Side-chain swaps in a minibinder against 3-oxoacyl-ACP synthase

The target, a Flavobacteriales 3-oxoacyl-ACP synthase or possibly one domain of it: MKKKAWLELMDAGVRDALNRLQADMATLQEGRQADTKSSAGDKHETARAMVDQELQQLNQLREKAQRNQSELQQLTDTPCDVVARGAAVETDRIIYFISISFGKLPVEGAKPVYALSPVSPAAQAMLGKRAGEVFEINGARHTILKVY

The starting binder: MNKELVKEAIELFEELKKAIEFFSPGNVALQSAYVKGQRYLGLYVISGGDKKYVEEMIKDLEEEKDKQPEPIKKVIEKIIEVLKKLLN

The predicted pose of the binder on its target:
Amino acid sequence: MKKKAWLELMDAGVRDALNRLQADMATLQEGRQADTKSSAGDKHETARAMVDQELQQLNQLREKAQRNQSELQQLTDTPCDVVARGAAVETDRIIYFISISFGKLPVEGAKPVYALSPVSPAAQAMLGKRAGEVFEINGARHTILKVY
Amino acid sequence: MNKELVKEAIELFEELKKAIEFFSPGNVALQSAYVKGQRYLGLYVISGGDKKYVEEMIKDLEEEKDKQPEPIKKVIEKIIEVLKKLLN
Repeated sequence: MKKKAWLELMDAGVRDALNRLQADMATLQEGRQADTKSSAGDKHETARAMVDQELQQLNQLREKAQRNQSELQQLTDTPCDVVARGAAVETDRIIYFISISFGKLPVEGAKPVYALSPVSPAAQAMLGKRAGEVFEINGARHTILKVY
Repeated sequence: MNKELVKEAIELFEELKKAIEFFSPGNVALQSAYVKGQRYLGLYVISGGDKKYVEEMIKDLEEEKDKQPEPIKKVIEKIIEVLKKLLN
């Protein structure tokens, strides 16, 4: 089933993002310790403050990635007929997979597949709708051809 | 260091933040690239125009560009275009 393959690809992608975040945080922490020992002037203090802010932001992203992992583990490939969490929503140009905010999936096909979280404004525009209904994103109208 | 191009890059990063919030608010890889890009733009300015920061920003944005929905991809392309001008 295509949705099962999509879920597996996203799970692998979230794991890779977590590994990259942890490595980036470790690299930043190593560089921060070197700056502290040098006791440099204003430019070094400003750079150290930027590193501290990035570490805080990366930690918040790490927590978000962990939540994405948990959400993916709760999703199945069960067919859907209403746009909701777990649904694939096909339009004439794009397939939206209402799951997590992942972006474009690296899959082959006539239409690109984009994963969106149900809480995103773009997904909110189509939630609760069925095949044949219309939704609007950025002033453009789109018709739902299929929900699965 | 071209201050007009830096100002343009700053404005485009703000446009990218808004596009992320609308289309991909939980995309961790994209947000991580955005956070690092903001820091590197700041480091580029502090260093008086050290091009290594611009080169790294371009590398990261190129990696994410084709994974993104078209609205986000277009903003990333605009940022890369401005960043490449800073290398000249």

The site combined a helical face of the target, including Met50, Glu54, Leu61 and Lys64, with a neighboring patch around Ser101, Tyr114 and Pro121. All structures and binding effects here came from computation, with nothing measured. Each variant was compared with the baseline, the best design up to that point.

1. E63K reversed a charge in binder helix 3, where Glu63 had no steady target contact. Predicted affinity was about the same, and the baseline stayed. Lys63 found no lasting partner either, so charge here seemed to matter little.

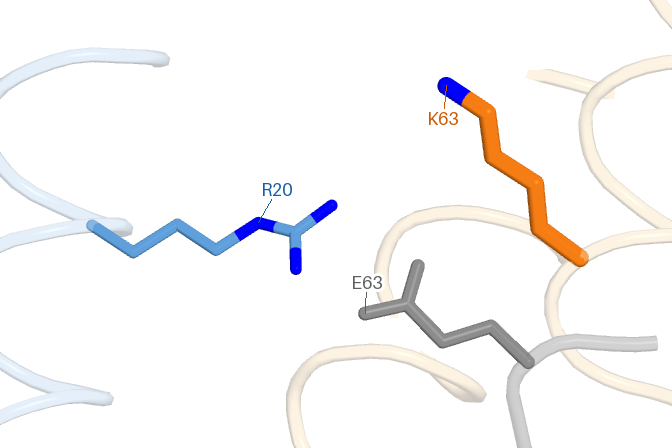
E63K near target Arg20, with the old side chain gray, the new one orange and target residues blue. Each close-up shows one of several predicted models, with close polar atoms joined by dashes; the text follows the consensus of the predictions, so the two can differ.

2. I46L changed a helix 2 residue resting on target Thr46 and Met50, while Q68Y replaced a loop glutamine whose backbone hydrogen-bonded to target Tyr114. This was a poorer predicted binder and was dropped. It could not be placed reliably on the target, leaving the cause unclear.

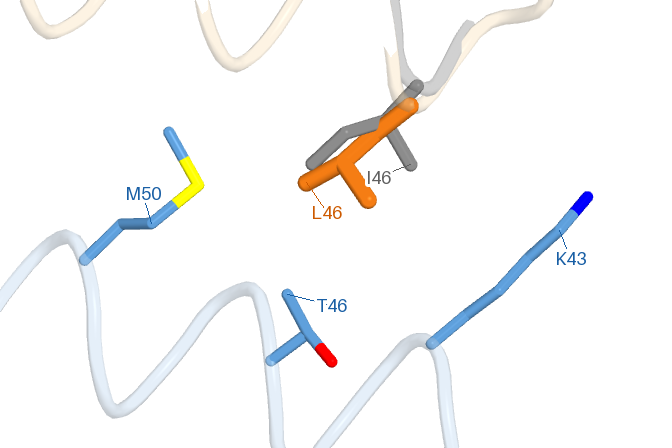
I46L with target Lys43, Thr46 and Met50.

3. F22M removed a helix 1 ring lying against target Pro121, Ala122 and Ile137, and V35E charged a helix 2 position touching target Glu54 and Gln57. The pair was expected to hurt and was discarded. No dependable binding arrangement emerged. Losing the ring or placing an acid beside Glu54 could each have been responsible.

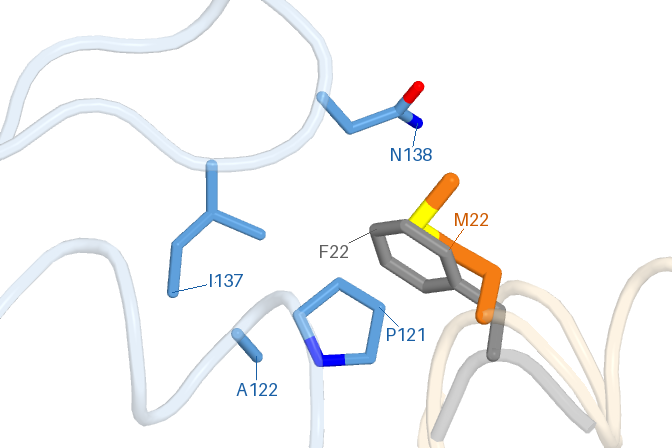
F22M with target Pro121, Ala122, Ile137 and Asn138.

4. Q31R replaced a helix 2 glutamine touching target Leu61, and E63L changed the glutamate with no steady partner. Predicted affinity was far higher, making this the baseline. Arg31 still leaned on Leu61, Leu63 stayed out of steady contact, and binder Asn27 traded a hydrogen bond to target Ser101 for packing. These small shifts did not explain so large a gain.

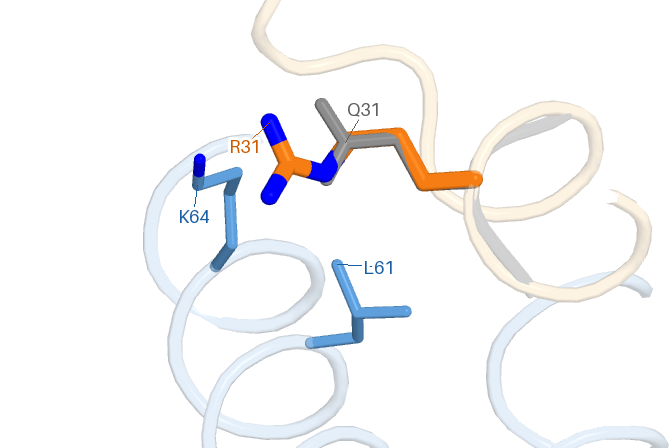
Q31R with target Leu61 and Lys64.

5. R31E reversed the charge beside target Leu61. R39M replaced a helix 2 arginine that lay across target Met50, Val51 and Glu54, forming a salt bridge with the last. The result was a better predicted binder, and both swaps were kept. Glu31 paired with target Lys64, Met39 reached target Leu28 while retaining Val51 and Glu54, and binder Lys36 gained a salt bridge to target Asp24. Better charge matching and hydrophobic fit may both have contributed.

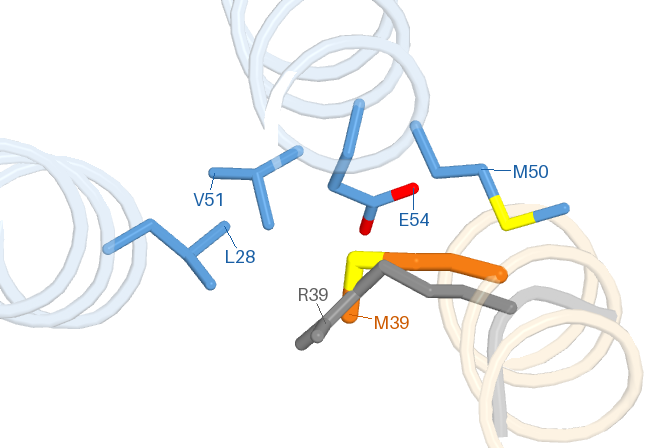
R39M with target Leu28, Met50, Val51 and Glu54.

6. K36S removed the helix 2 lysine paired with target Asp24, and K67A trimmed a loop residue bonded backbone to backbone with target Lys104. Predicted affinity was far lower, so neither was kept. Ala67 preserved its backbone bond, but Ser36 offered Asp24 only a hydrogen bond, and binder Phe22 and Phe23 lost contact with target Ala122. The missing salt bridge was a plausible cause, though it was not tested separately.

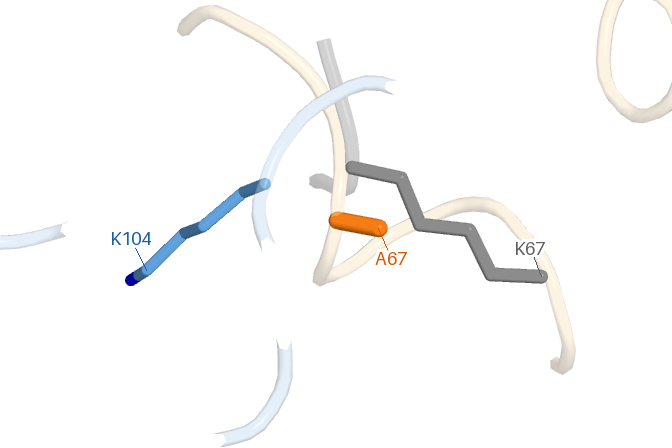
K67A with target Lys104.

7. N27S shortened a loop asparagine that touched target Ser101 and Phe102 and hydrogen-bonded to the Phe102 backbone. V28I enlarged its helix 2 neighbor, nestled against target Leu21, Lys64 and Ala65. Together they were expected to hurt, and the baseline stood. Ser27 lost the hydrogen bond and only grazed the target, while Ile28 shifted to target Ala17, Leu61 and Ala65. Either change could have unsettled this junction.

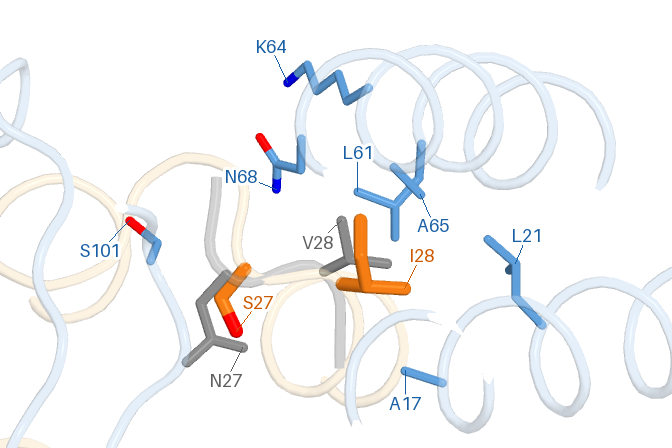
V28I and N27S with target Ala17, Leu21, Leu61, Lys64, Ala65 and Ser101.

8. N27S, again replacing the partner of target Ser101 and Phe102, came with P71E in helix 4, where proline brushed target Asn138. Predicted affinity was lower and the variant was set aside. Glu71 remained marginal, and Ser27 touched only Ser101. The Phe102 bond vanished in both serine variants, suggesting that asparagine's longer amide mattered, although N27S was never tried alone.

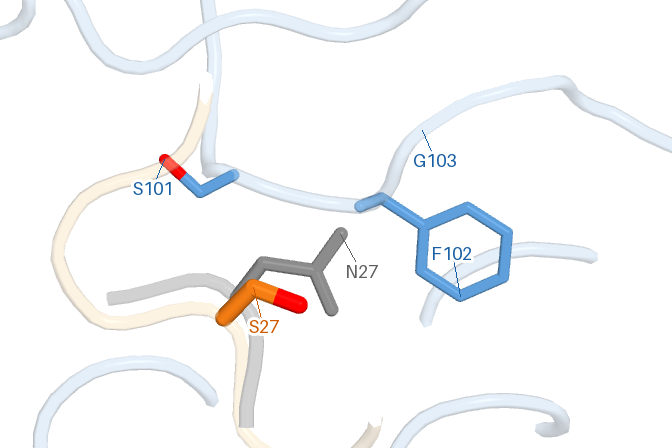
N27S with target Ser101, Phe102 and Gly103.

9. E21Y replaced a helix 1 glutamate that hardly reached target Pro121. The swap was expected to help and joined the baseline. Tyr21 settled against Pro121, probably because a flat aromatic face suits a proline ring better than a carboxylate does.

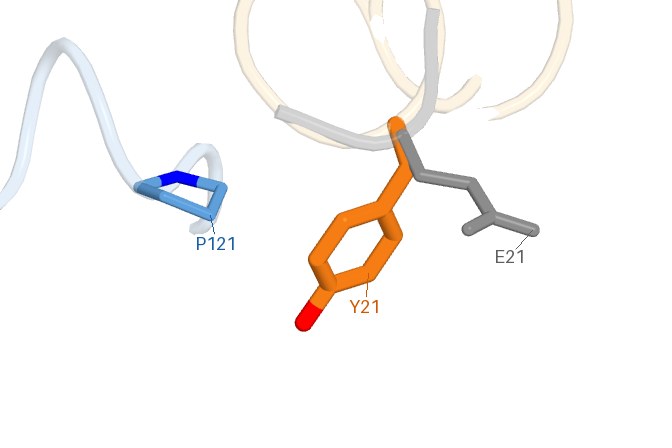
E21Y with target Pro121.

10. E31Q neutralized the residue touching target Leu61 and paired with target Lys64, while M39Y put a ring where methionine met target Leu28, Val51 and Glu54. Predicted affinity hardly moved, so the baseline remained. Gln31 hydrogen-bonded to Lys64, and Tyr39 added target Met50 to the existing contacts. Both positions seemed tolerant, unless opposing effects cancelled.

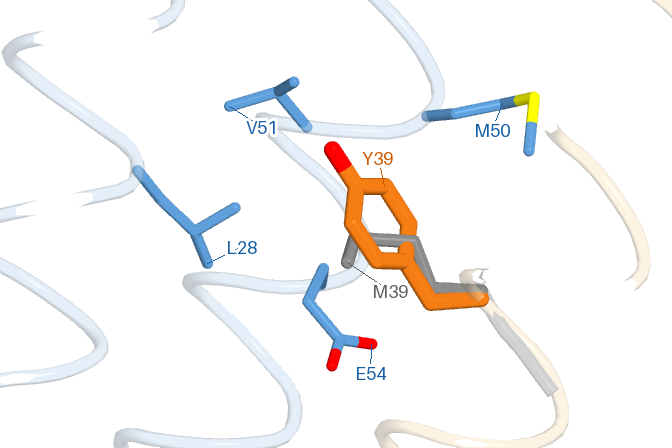
M39Y with target Leu28, Met50, Val51 and Glu54.

11. P69F replaced a loop proline resting on target Tyr114. This gave a better predicted binder, which became the baseline. Phe69 kept Tyr114 and extended to target Tyr96, Gly103 and Leu116. The larger ring likely buried an aromatic and aliphatic patch that proline could not span.

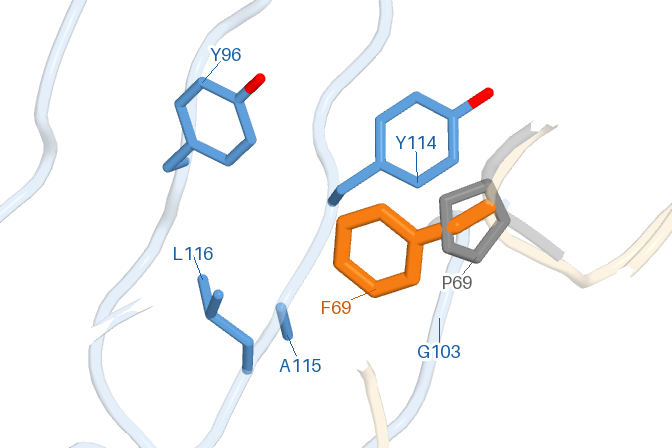
P69F with target Tyr96, Gly103, Tyr114 and Leu116.

12. I46F enlarged the helix 2 residue touching target Lys43, Thr46 and Met50. It was expected to make little difference and was not adopted. Phe46 met the same residues, so the added bulk apparently found nothing new to cover.

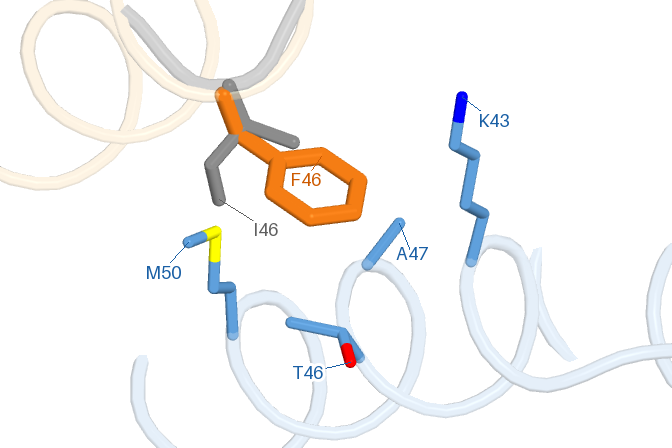
I46F with target Lys43, Thr46, Ala47 and Met50.

13. P25A replaced a loop proline that touched target Ser120 and bonded through its backbone to target Ser101. Predicted affinity was lower, and proline stayed. Ala25 kept the bond but lost Ser120, and binder Phe69 slipped off target Gly103. Despite new backbone bonds nearby, the loop may have needed proline's shape and stiffness.

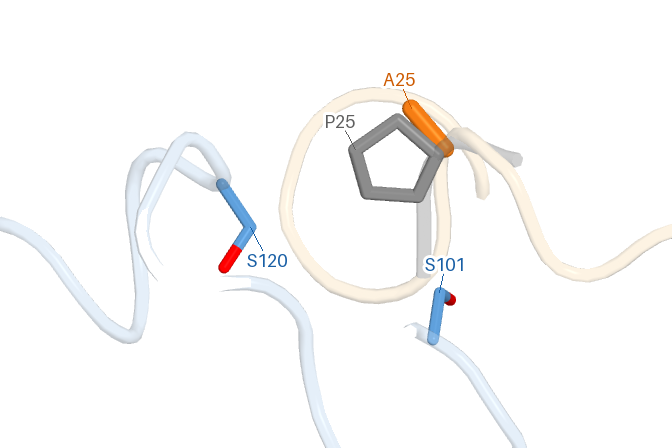
P25A with target Ser101 and Ser120.

14. F22Q replaced the ring on target Pro121, Ala122 and Ile137, at a position also bonded to the Ala122 backbone. M39G removed the side chain touching target Leu28, Val51 and Glu54. This far poorer predicted binder was rejected. Gln22 held no steady contact, Gly39 scarcely reached its former partners, and binder Tyr21 and Phe23 lost packing too. Stripping hydrophobic cover from separate patches probably explained the drop, with neither swap's share known.

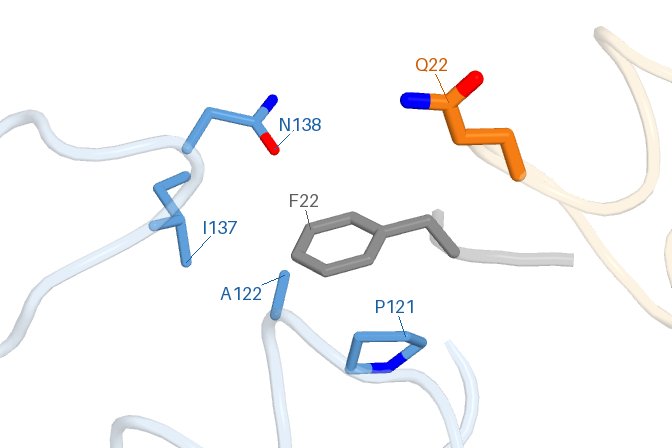
F22Q with target Pro121, Ala122, Ile137 and Asn138.

15. F22Y added a hydroxyl to the ring on target Pro121, Ala122 and Ile137. Predicted affinity was essentially unchanged, and phenylalanine stayed. Tyr22 retained Pro121 and Ala122 but exchanged Ile137 packing for a hydrogen bond to the target Asn138 backbone, apparently an even trade.

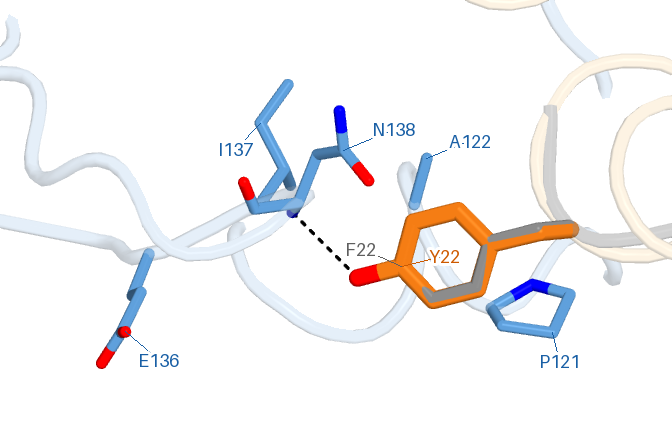
F22Y with target Pro121, Ala122, Ile137 and Asn138.

16. G42H added a side chain where helix 2 skimmed target Met50, and L43V shortened the neighbor touching target Ala47 and Met50. The pair was expected neither to help nor to hurt, leaving the baseline in place. His42 packed against Met50 as Val43 largely withdrew, so one may have compensated for the other.

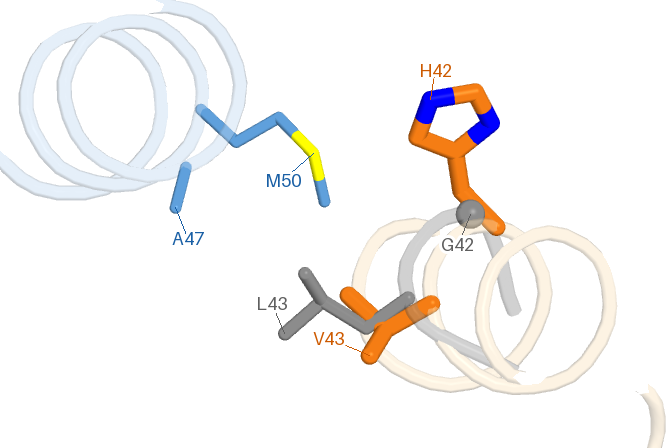
L43V and G42H with target Ala47 and Met50.

17. S24G changed a loop serine lightly touching target Ser101, Phe102 and Gly103, and A29Q lengthened a helix 2 alanine just reaching target Ala17 and Arg20. The variant was a poorer predicted binder and was dropped. Gly24 made a backbone bond to Ser101 and Gln29 packed on both its neighbors, but binder Phe69 lost Gly103. The contacts did not clearly explain this, though glycine may have loosened the loop.

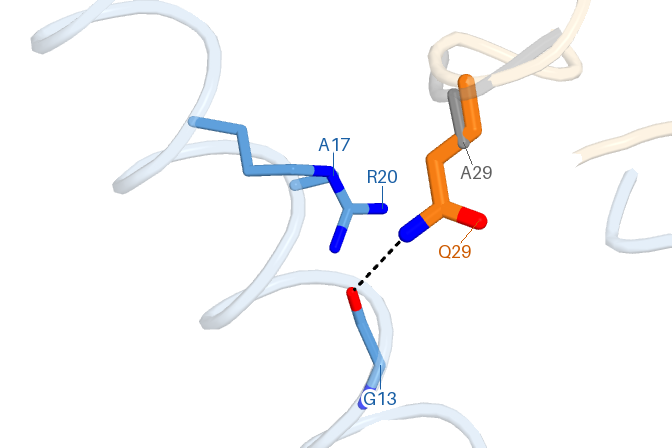
A29Q with target Gly13, Ala17 and Arg20.

18. L43M altered the leucine on target Ala47 and Met50, while Q68R replaced a loop glutamine by then only brushing target Tyr114. Predicted affinity was lower, and neither was retained. Met43 lost Met50, and Arg68 bonded to the target Phe102 backbone, while binder Asn27 lost its packing on Phe102 and binder Val28 left target Lys64. The new bond may have come at the expense of existing packing.

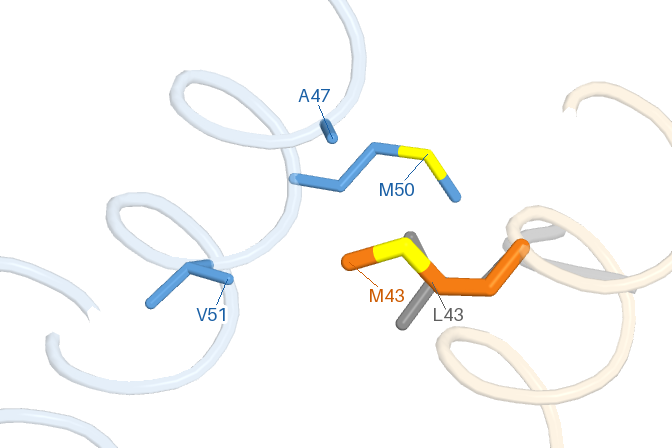
L43M with target Ala47, Met50 and Val51.

The best design overall was variant 11, carrying E21Y, Q31E, R39M, E63L and P69F. It was a far better predicted binder than the start, with a confidently modelled interface.

Its sequence: MNKELVKEAIELFEELKKAIYFFSPGNVALESAYVKGQMYLGLYVISGGDKKYVEEMIKDLELEKDKQFEPIKKVIEKIIEVLKKLLN

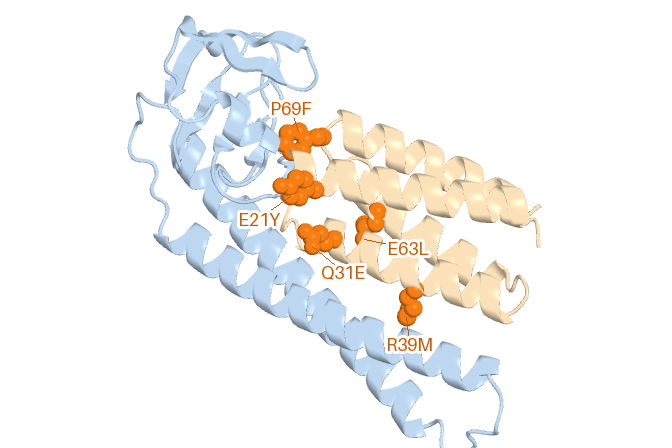
The whole final complex, with the target pale blue, the binder pale orange and side chains differing from the start as orange spheres.

The predictions favored aromatic rings at binder positions 21 and 22, against the target's Pro121 region, and at 69, across target Tyr96, Tyr114 and Leu116. The clearest support came from the single swaps E21Y and P69F, while position 22 accepted phenylalanine or tyrosine. The loop beside target Ser101 did best with Pro25 and, less certainly, Asn27.

Along binder helix 2, the predictions favored a substantial uncharged side chain at 39 and hydrophobic cover for target Met50 from 43 and 46. They also favored Lys36 opposite target Asp24, and Glu31 or perhaps glutamine opposite target Lys64, although this evidence came from paired swaps. Leu63 arrived with a large predicted gain but had no evident interface role.

The changes to avoid, by these predictions, were losing the ring at 22, shrinking 36 or 39, and putting smaller residues into the loop from 24 to 27. Extra bulk at 46 brought no predicted benefit, and a new hydrogen bond was no guarantee of one.